# Mutating a nanobody against phosphocarrier protein HPr

Target, HPr from Eubacteriales (possibly one domain of the protein): MTVRLQDPEGLHVRNAARIFAAAGDLNAKIRLCLGEKTARADHILELMAMEARAGDFIEIQACGEDAEQAVKTIAQILQK

Starting nanobody (VHH, 118 residues): QVQLQESGGGLVQAGGSLRLSCAASGSERNRYQEGWYRQAPGKEREFVAAIDSDGNTSYADSVKGRFTISRDNAKNTVYLQMNSLKPEDTAVYYCAVVLITLGVDFYWGQGTQVTVSS

The two are predicted to dock like this:
Amino acid sequence: MTVRLQDPEGLHVRNAARIFAAAGDLNAKIRLCLGEKTARADHILELMAMEARAGDFIEIQACGEDAEQAVKTIAQILQK
Amino acid sequence: QVQLQESGGGLVQAGGSLRLSCAASGSERNRYQEGWYRQAPGKEREFVAAIDSDGNTSYADSVKGRFTISRDNAKNTVYLQMNSLKPEDTAVYYCAVVLITLGVDFYWGQGTQVTVSS
């Protein structure tokens, strides 16, 4: 699933932490992709290293029992 | 508060090796994520390597196979072993730490210069 990052400050420590916390509550392995850059949702340092900016398209990949819920939850964080 | 002290930078010939160290004070457990970023002149800061509380590591593609991150919990120190250095590895290397306590706190070191000459 690919969503547009709508936070005007891009992907920063606060929303990376929300992604991390949400990932910890879900039984799924979650990755975010921006072009060739990929980051594990449970690695805040990797998330910030993507340097995603407002308007970038981010692909969300998840597998596991909660994969469908994981994609929806992470998409909501990125679109706020 | 957490203080980060990098060391081990310097001048090295291409093909050489350096080992960077990042000592953290004010934290006794690896309940957090630790890593290294670098910034070359005129470029954006880029991710180099990270290690999580479980010991899982990740690396930027540009350094994979050449750099190794490790942690000594007894010394509260994170290491970056840099082998097969190239001139494009020249940058200021920053240690970074994420603490997950009541919230999420992020800390940078002051950086250490690594210069790789051809």

The site on HPr comprised helical residues V13, R14, A17, F20, A21, G24, I44, L45, E46, M48 and A49, strand residues K37 and R40, and loop residues D42, H43 and E51. Numbering is sequential along each chain and follows no antibody scheme. All structures and outcomes came from computation, and no affinity was measured.

Each variant was built on and compared with the baseline, the best design so far. The first baseline, the starting nanobody, could not be placed confidently on HPr.

## Q33→E, N56→S, G103→D

Together, Q33→E (CDR1), N56→S (CDR2) and G103→D (CDR3) were predicted to be advantageous and became the baseline. In the pose that emerged, binder E33 hydrogen-bonded to target H43 and the backbone of I44 and L45, and lay against H43 and L45. A carboxylate suits backbone NH groups, so E33 plausibly supplied an anchor, though it was not tested alone. Binder S56 only grazed target H43, and binder D103 made no lasting contact.

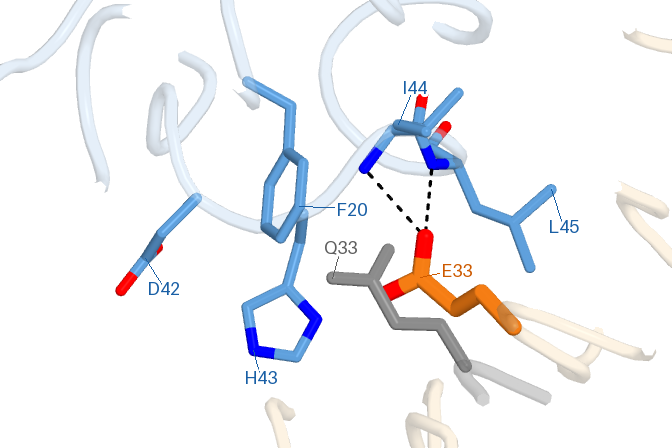
Q33→E near target H43, I44 and L45, with the old side chain gray, the new one orange and target residues blue. Only one of the repeated predictions is pictured each time, with dashes for its possible hydrogen bonds; a bond that most other predictions lack is treated as absent in the text.

## S58→W

The model tolerated S58→W in CDR2 without gain, so the baseline stayed. Serine had rested against target H43 and hydrogen-bonded to E46; tryptophan touched both but bonded to H43 instead. Binder E33 lost its own bond to target H43 while gaining contact with I44. These exchanges may have cancelled out.

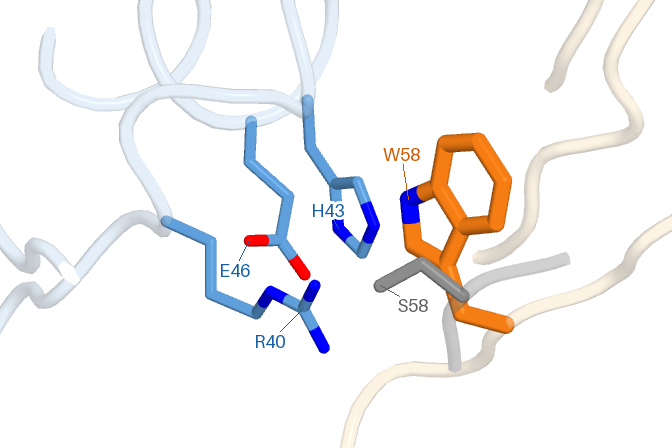
S58→W beside target R40, H43 and E46.

## Y32→R

Y32→R in CDR1 left the predicted chance of binding about level and was not kept. Tyrosine had contacted target F20 and I44, whereas arginine retained only F20. An aromatic ring appeared dispensable here.

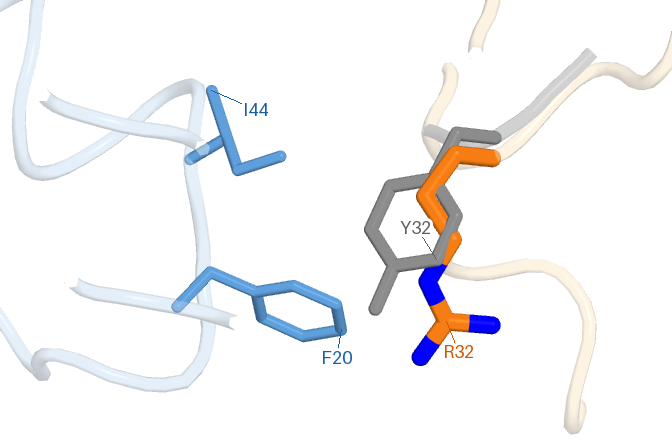
Y32→R with target F20 and I44.

## S58→A

With S58→A, binding became less likely by the model, and the mutation was dropped. No dependable pose remained. Alanine lacks the hydroxyl that had bonded to target E46. Since tryptophan had been tolerated while bonding to target H43, this position may need a hydrogen bond to either neighbor.

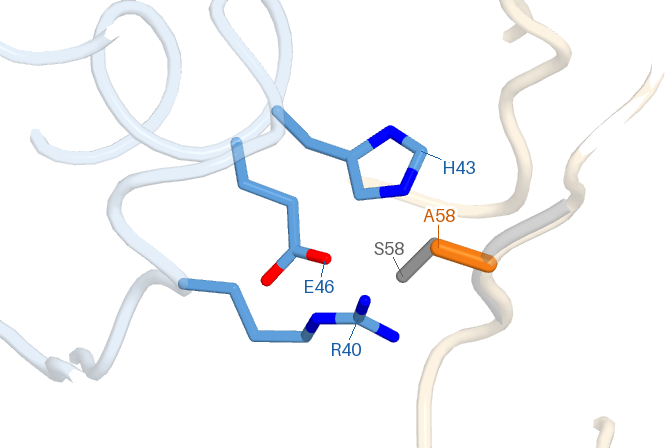
S58→A laid onto the baseline pose, near target R40, H43 and E46.

## Y32→F, G35→L, D103→F

Combining Y32→F and G35→L in CDR1 with D103→F in CDR3 was predicted to be severely damaging and was rejected. The pose became uncertain. Binder Y32 had touched target F20 and I44, while binder D103 had lacked a stable partner. Binder G35 had just reached target L45, so leucine might have crowded that spot, but the three effects could not be separated.

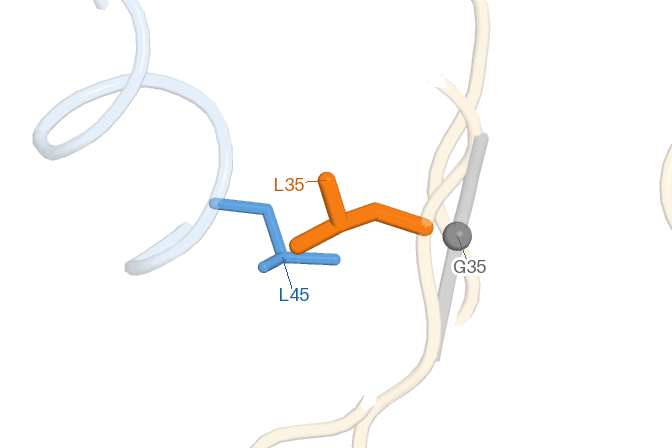
G35→L laid onto the baseline pose, next to target L45.

## T57→Q, D105→Y, F106→V

T57→Q in CDR2, with D105→Y and F106→V in CDR3, made binding less likely by the model, leaving the baseline unchanged. The variant had no reliable placement. Binder T57 had only brushed target R40, and binder D105 had held no regular contact. Binder F106, however, had covered target V13, L45 and M48. The shorter valine was a plausible, unproven cause, as it would span less of that nonpolar patch.

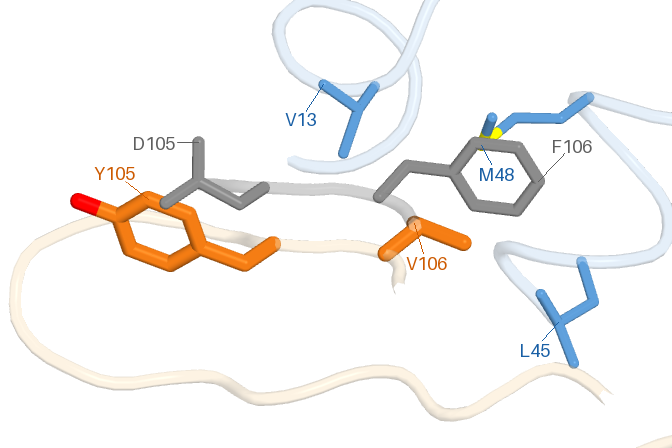
F106→V and D105→Y with target V13, L45 and M48.

## E33→R, T57→Q

Pairing E33→R with T57→Q was predicted to do heavy damage, and neither was retained. The model could not settle on a pose. Binder T57 had been marginal at target R40, whereas E33 had bonded to target H43 and the I44–L45 backbone. Arginine's side chain cannot accept hydrogen bonds as glutamate's does, making it the likelier culprit.

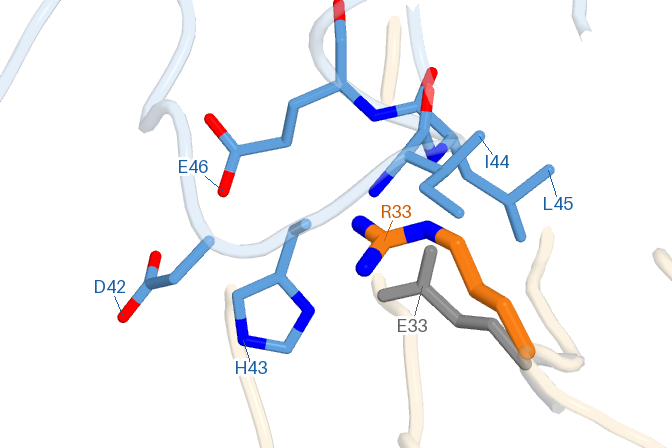
E33→R laid onto the baseline pose, facing target H43, I44 and L45.

## S58→R, F106→V

S58→R with F106→V was less likely to bind, by the model, and was set aside. With no trustworthy pose, nothing showed whether arginine could replace serine's bond to target E46. Valine again displaced the ring covering target V13, L45 and M48, so arginine could not be blamed individually.

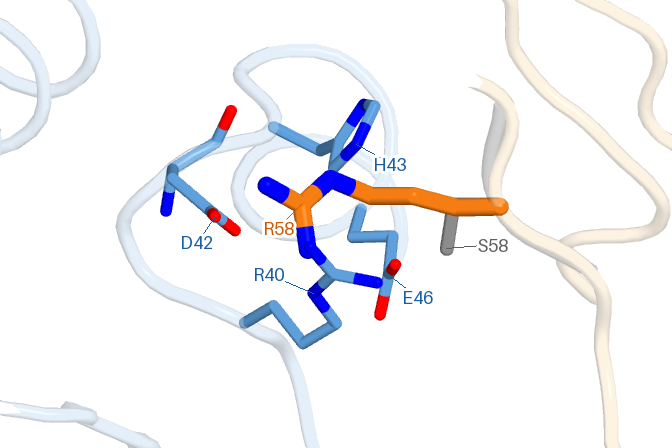
S58→R laid onto the baseline pose, among target R40, H43 and E46.

## V98→L

The prediction for V98→L in CDR3 was damaging, so valine stayed. It had nestled against target I44 and L45, while the leucine variant could not be positioned with confidence. Both residues are hydrophobic, which suggested a tight space unsuited to leucine's extra length or different branching.

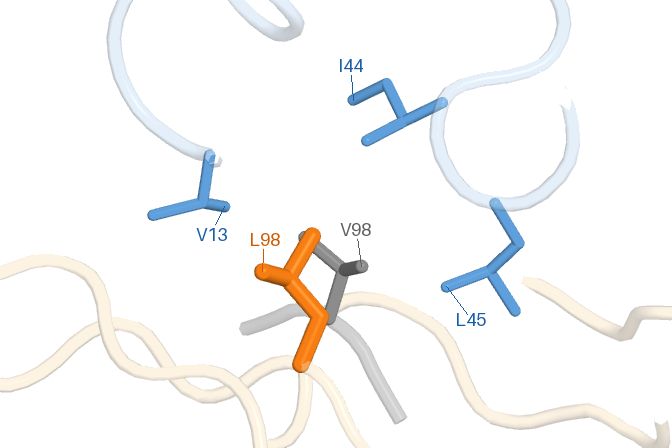
V98→L near target V13, I44 and L45.

## Y32→I

Y32→I proved advantageous in the model and became the baseline. Isoleucine kept tyrosine's contact with target F20 but not I44. Elsewhere, binder D103 reached target R14, and binder V104 left target V13. A compact hydrophobe may fit F20 well, but the contacts did not clearly explain the gain.

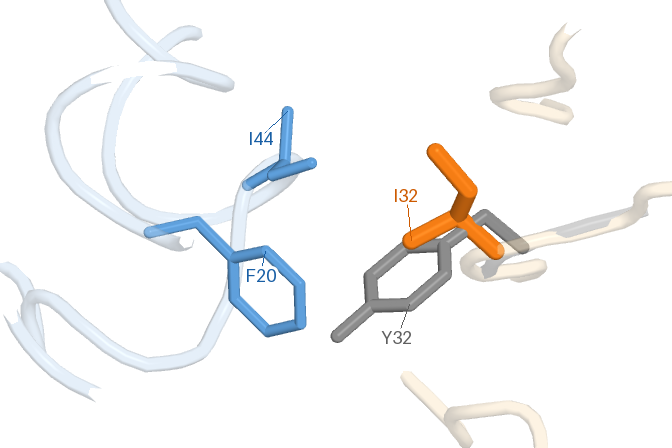
Y32→I with target F20 and I44.

## D52→N

D52→N in CDR2 made binding more likely by the model and was carried forward. Aspartate had scarcely met target H43; asparagine lay against it and hydrogen-bonded to the backbone of target D42. The amide can donate a hydrogen bond and removes a negative charge near D42, either of which could have helped. Binder S56 and the backbone of binder T57 also gained bonds to target R40.

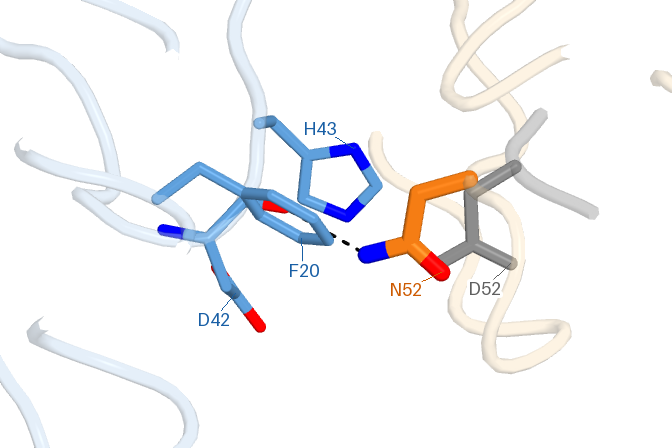
D52→N near target F20, D42 and H43.

## E33→R, S56→Q

E33→R together with S56→Q was far less likely to bind, by the model, and was discarded. No convincing pose survived. The pair removed both glutamate's bonds to target H43 and the I44–L45 backbone, and serine's bonds to target R40 and H43. The recurring loss with arginine implicated binder position 33, though again not in isolation.

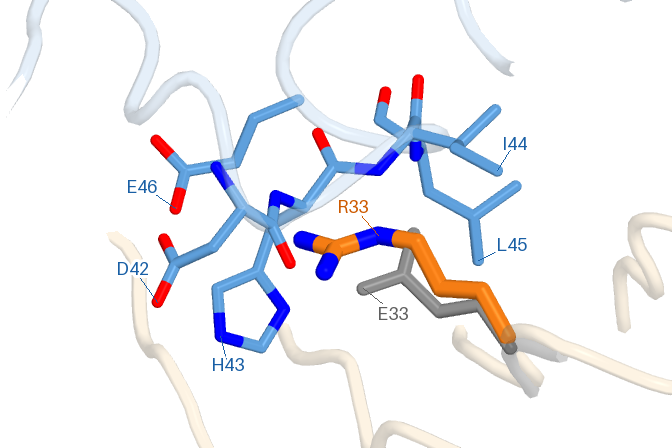
E33→R laid onto the baseline pose, beside target H43, I44 and L45.

## D54→R, I100→L

A predicted advantage came from D54→R in CDR2 with I100→L in CDR3, and both joined the baseline. Aspartate had hardly reached target F20, whereas the longer arginine leaned on it and hydrogen-bonded to its backbone. Binder position 100 had no persistent contact before or after. Arginine therefore seemed the likelier contributor, although neither mutation was tested separately.

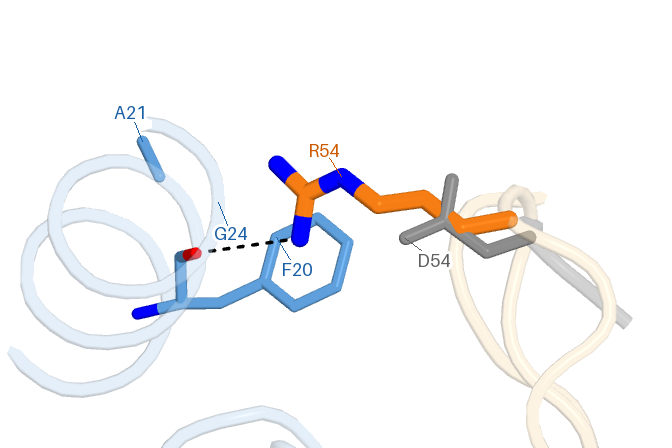
D54→R near target F20, A21 and G24.

## S53→I, T57→I, D105→G

S53→I and T57→I in CDR2, plus D105→G in CDR3, raised the modelled likelihood of binding and were adopted. Binder I53 turned serine's glancing contact with target F20 into hydrophobic packing. Binder I57 preserved the backbone bond to target R40, and binder G105 skimmed target V13, where aspartate had lacked a partner. Binder V104 took over from D103 in packing against target R14, and binder I32 lost a contact it had by then acquired with target I44. Better coverage of F20 may have helped, but no single mutation could be credited.

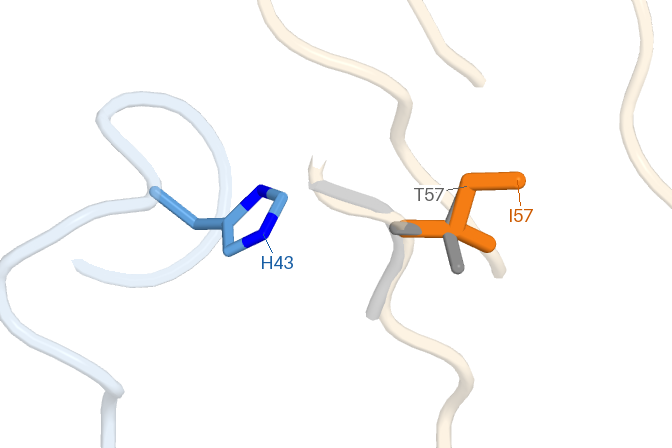
T57→I with target H43.

## E33→F

E33→F was predicted to be highly damaging, so the baseline stood. Confidence in the pose vanished. Phenylalanine's side chain cannot reproduce the hydrogen bonds to target H43 and the I44–L45 backbone. This single mutation supported the inference that the position needed a polar acceptor, despite its hydrophobic neighbors.

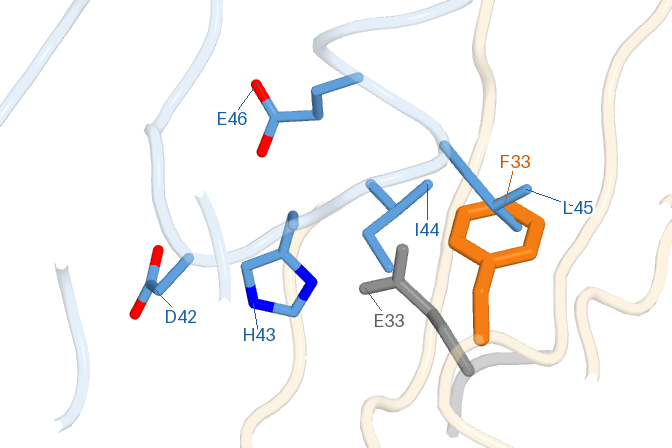
E33→F laid onto the baseline pose, near target H43, I44 and L45.

## N52→R

Binding was much less likely with N52→R, by the model, and asparagine was retained. Arginine still touched target F20 and H43 but lost the bond to the D42 backbone. Binder I53 and R54 both came off target F20, while binder V98 exchanged target V13 for L45. The long side chain probably disturbed the fit of CDR2.

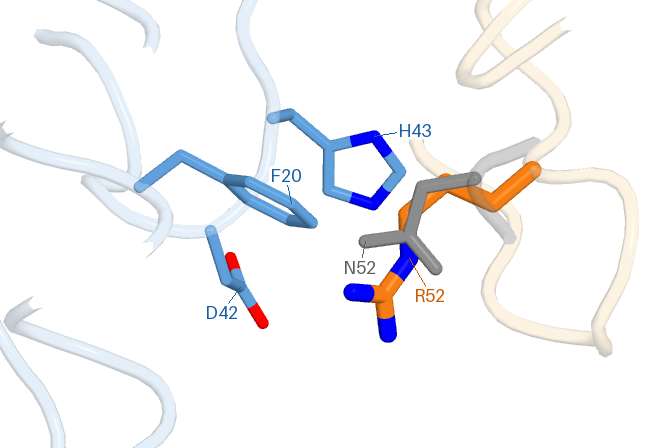
N52→R among target F20, D42 and H43.

## The resulting design and what HPr favors

Best design overall: QVQLQESGGGLVQAGGSLRLSCAASGSERNRIEEGWYRQAPGKEREFVAAINIRGSISYADSVKGRFTISRDNAKNTVYLQMNSLKPEDTAVYYCAVVLLTLDVGFYWGQGTQVTVSS

It carried Y32→I, Q33→E, D52→N, S53→I, D54→R, N56→S, T57→I, I100→L, G103→D and D105→G. Its modelled interface was confident, and it was predicted to be far more likely to bind than the starting nanobody.

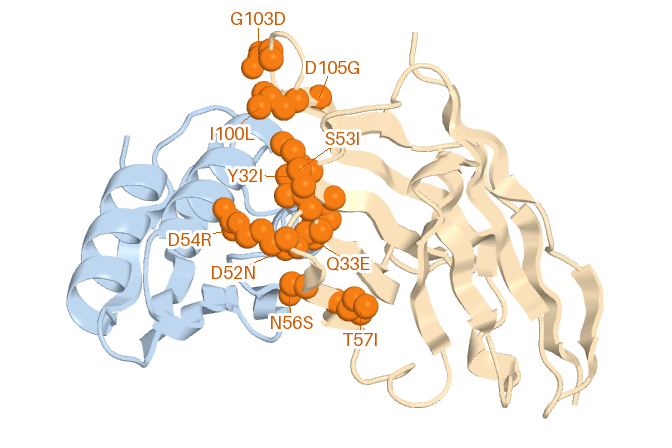
The final complex, with HPr pale blue, the nanobody pale orange and side chains that differ from the start as orange spheres.

The predictions favored a polar core. Binder E33 gripped target H43 and the I44–L45 backbone, while the short neutral amide of binder N52 bonded to the target D42 backbone. Small hydroxyls on binder S56 and S58 served target R40, H43 and E46.

Around that core, they favored well-fitted packing. Binder I32, I53 and R54 covered target F20. In CDR3, compact V98 met target V13 and I44, V104 met target V13, R14 and A17, and aromatic F106 spanned target V13, L45 and M48. Binder framework residues Y37 and F47 also enclosed target L45. Salt bridges joined binder E44 to target K37, binder R45 to target E51, and binder D103 to target R14, though none was tested alone.

By the model, the binder should avoid phenylalanine at 33, arginine at 52, alanine at 58 and leucine at 98. Arginine at 33 and valine at 106 also looked unfavorable, though only in combinations.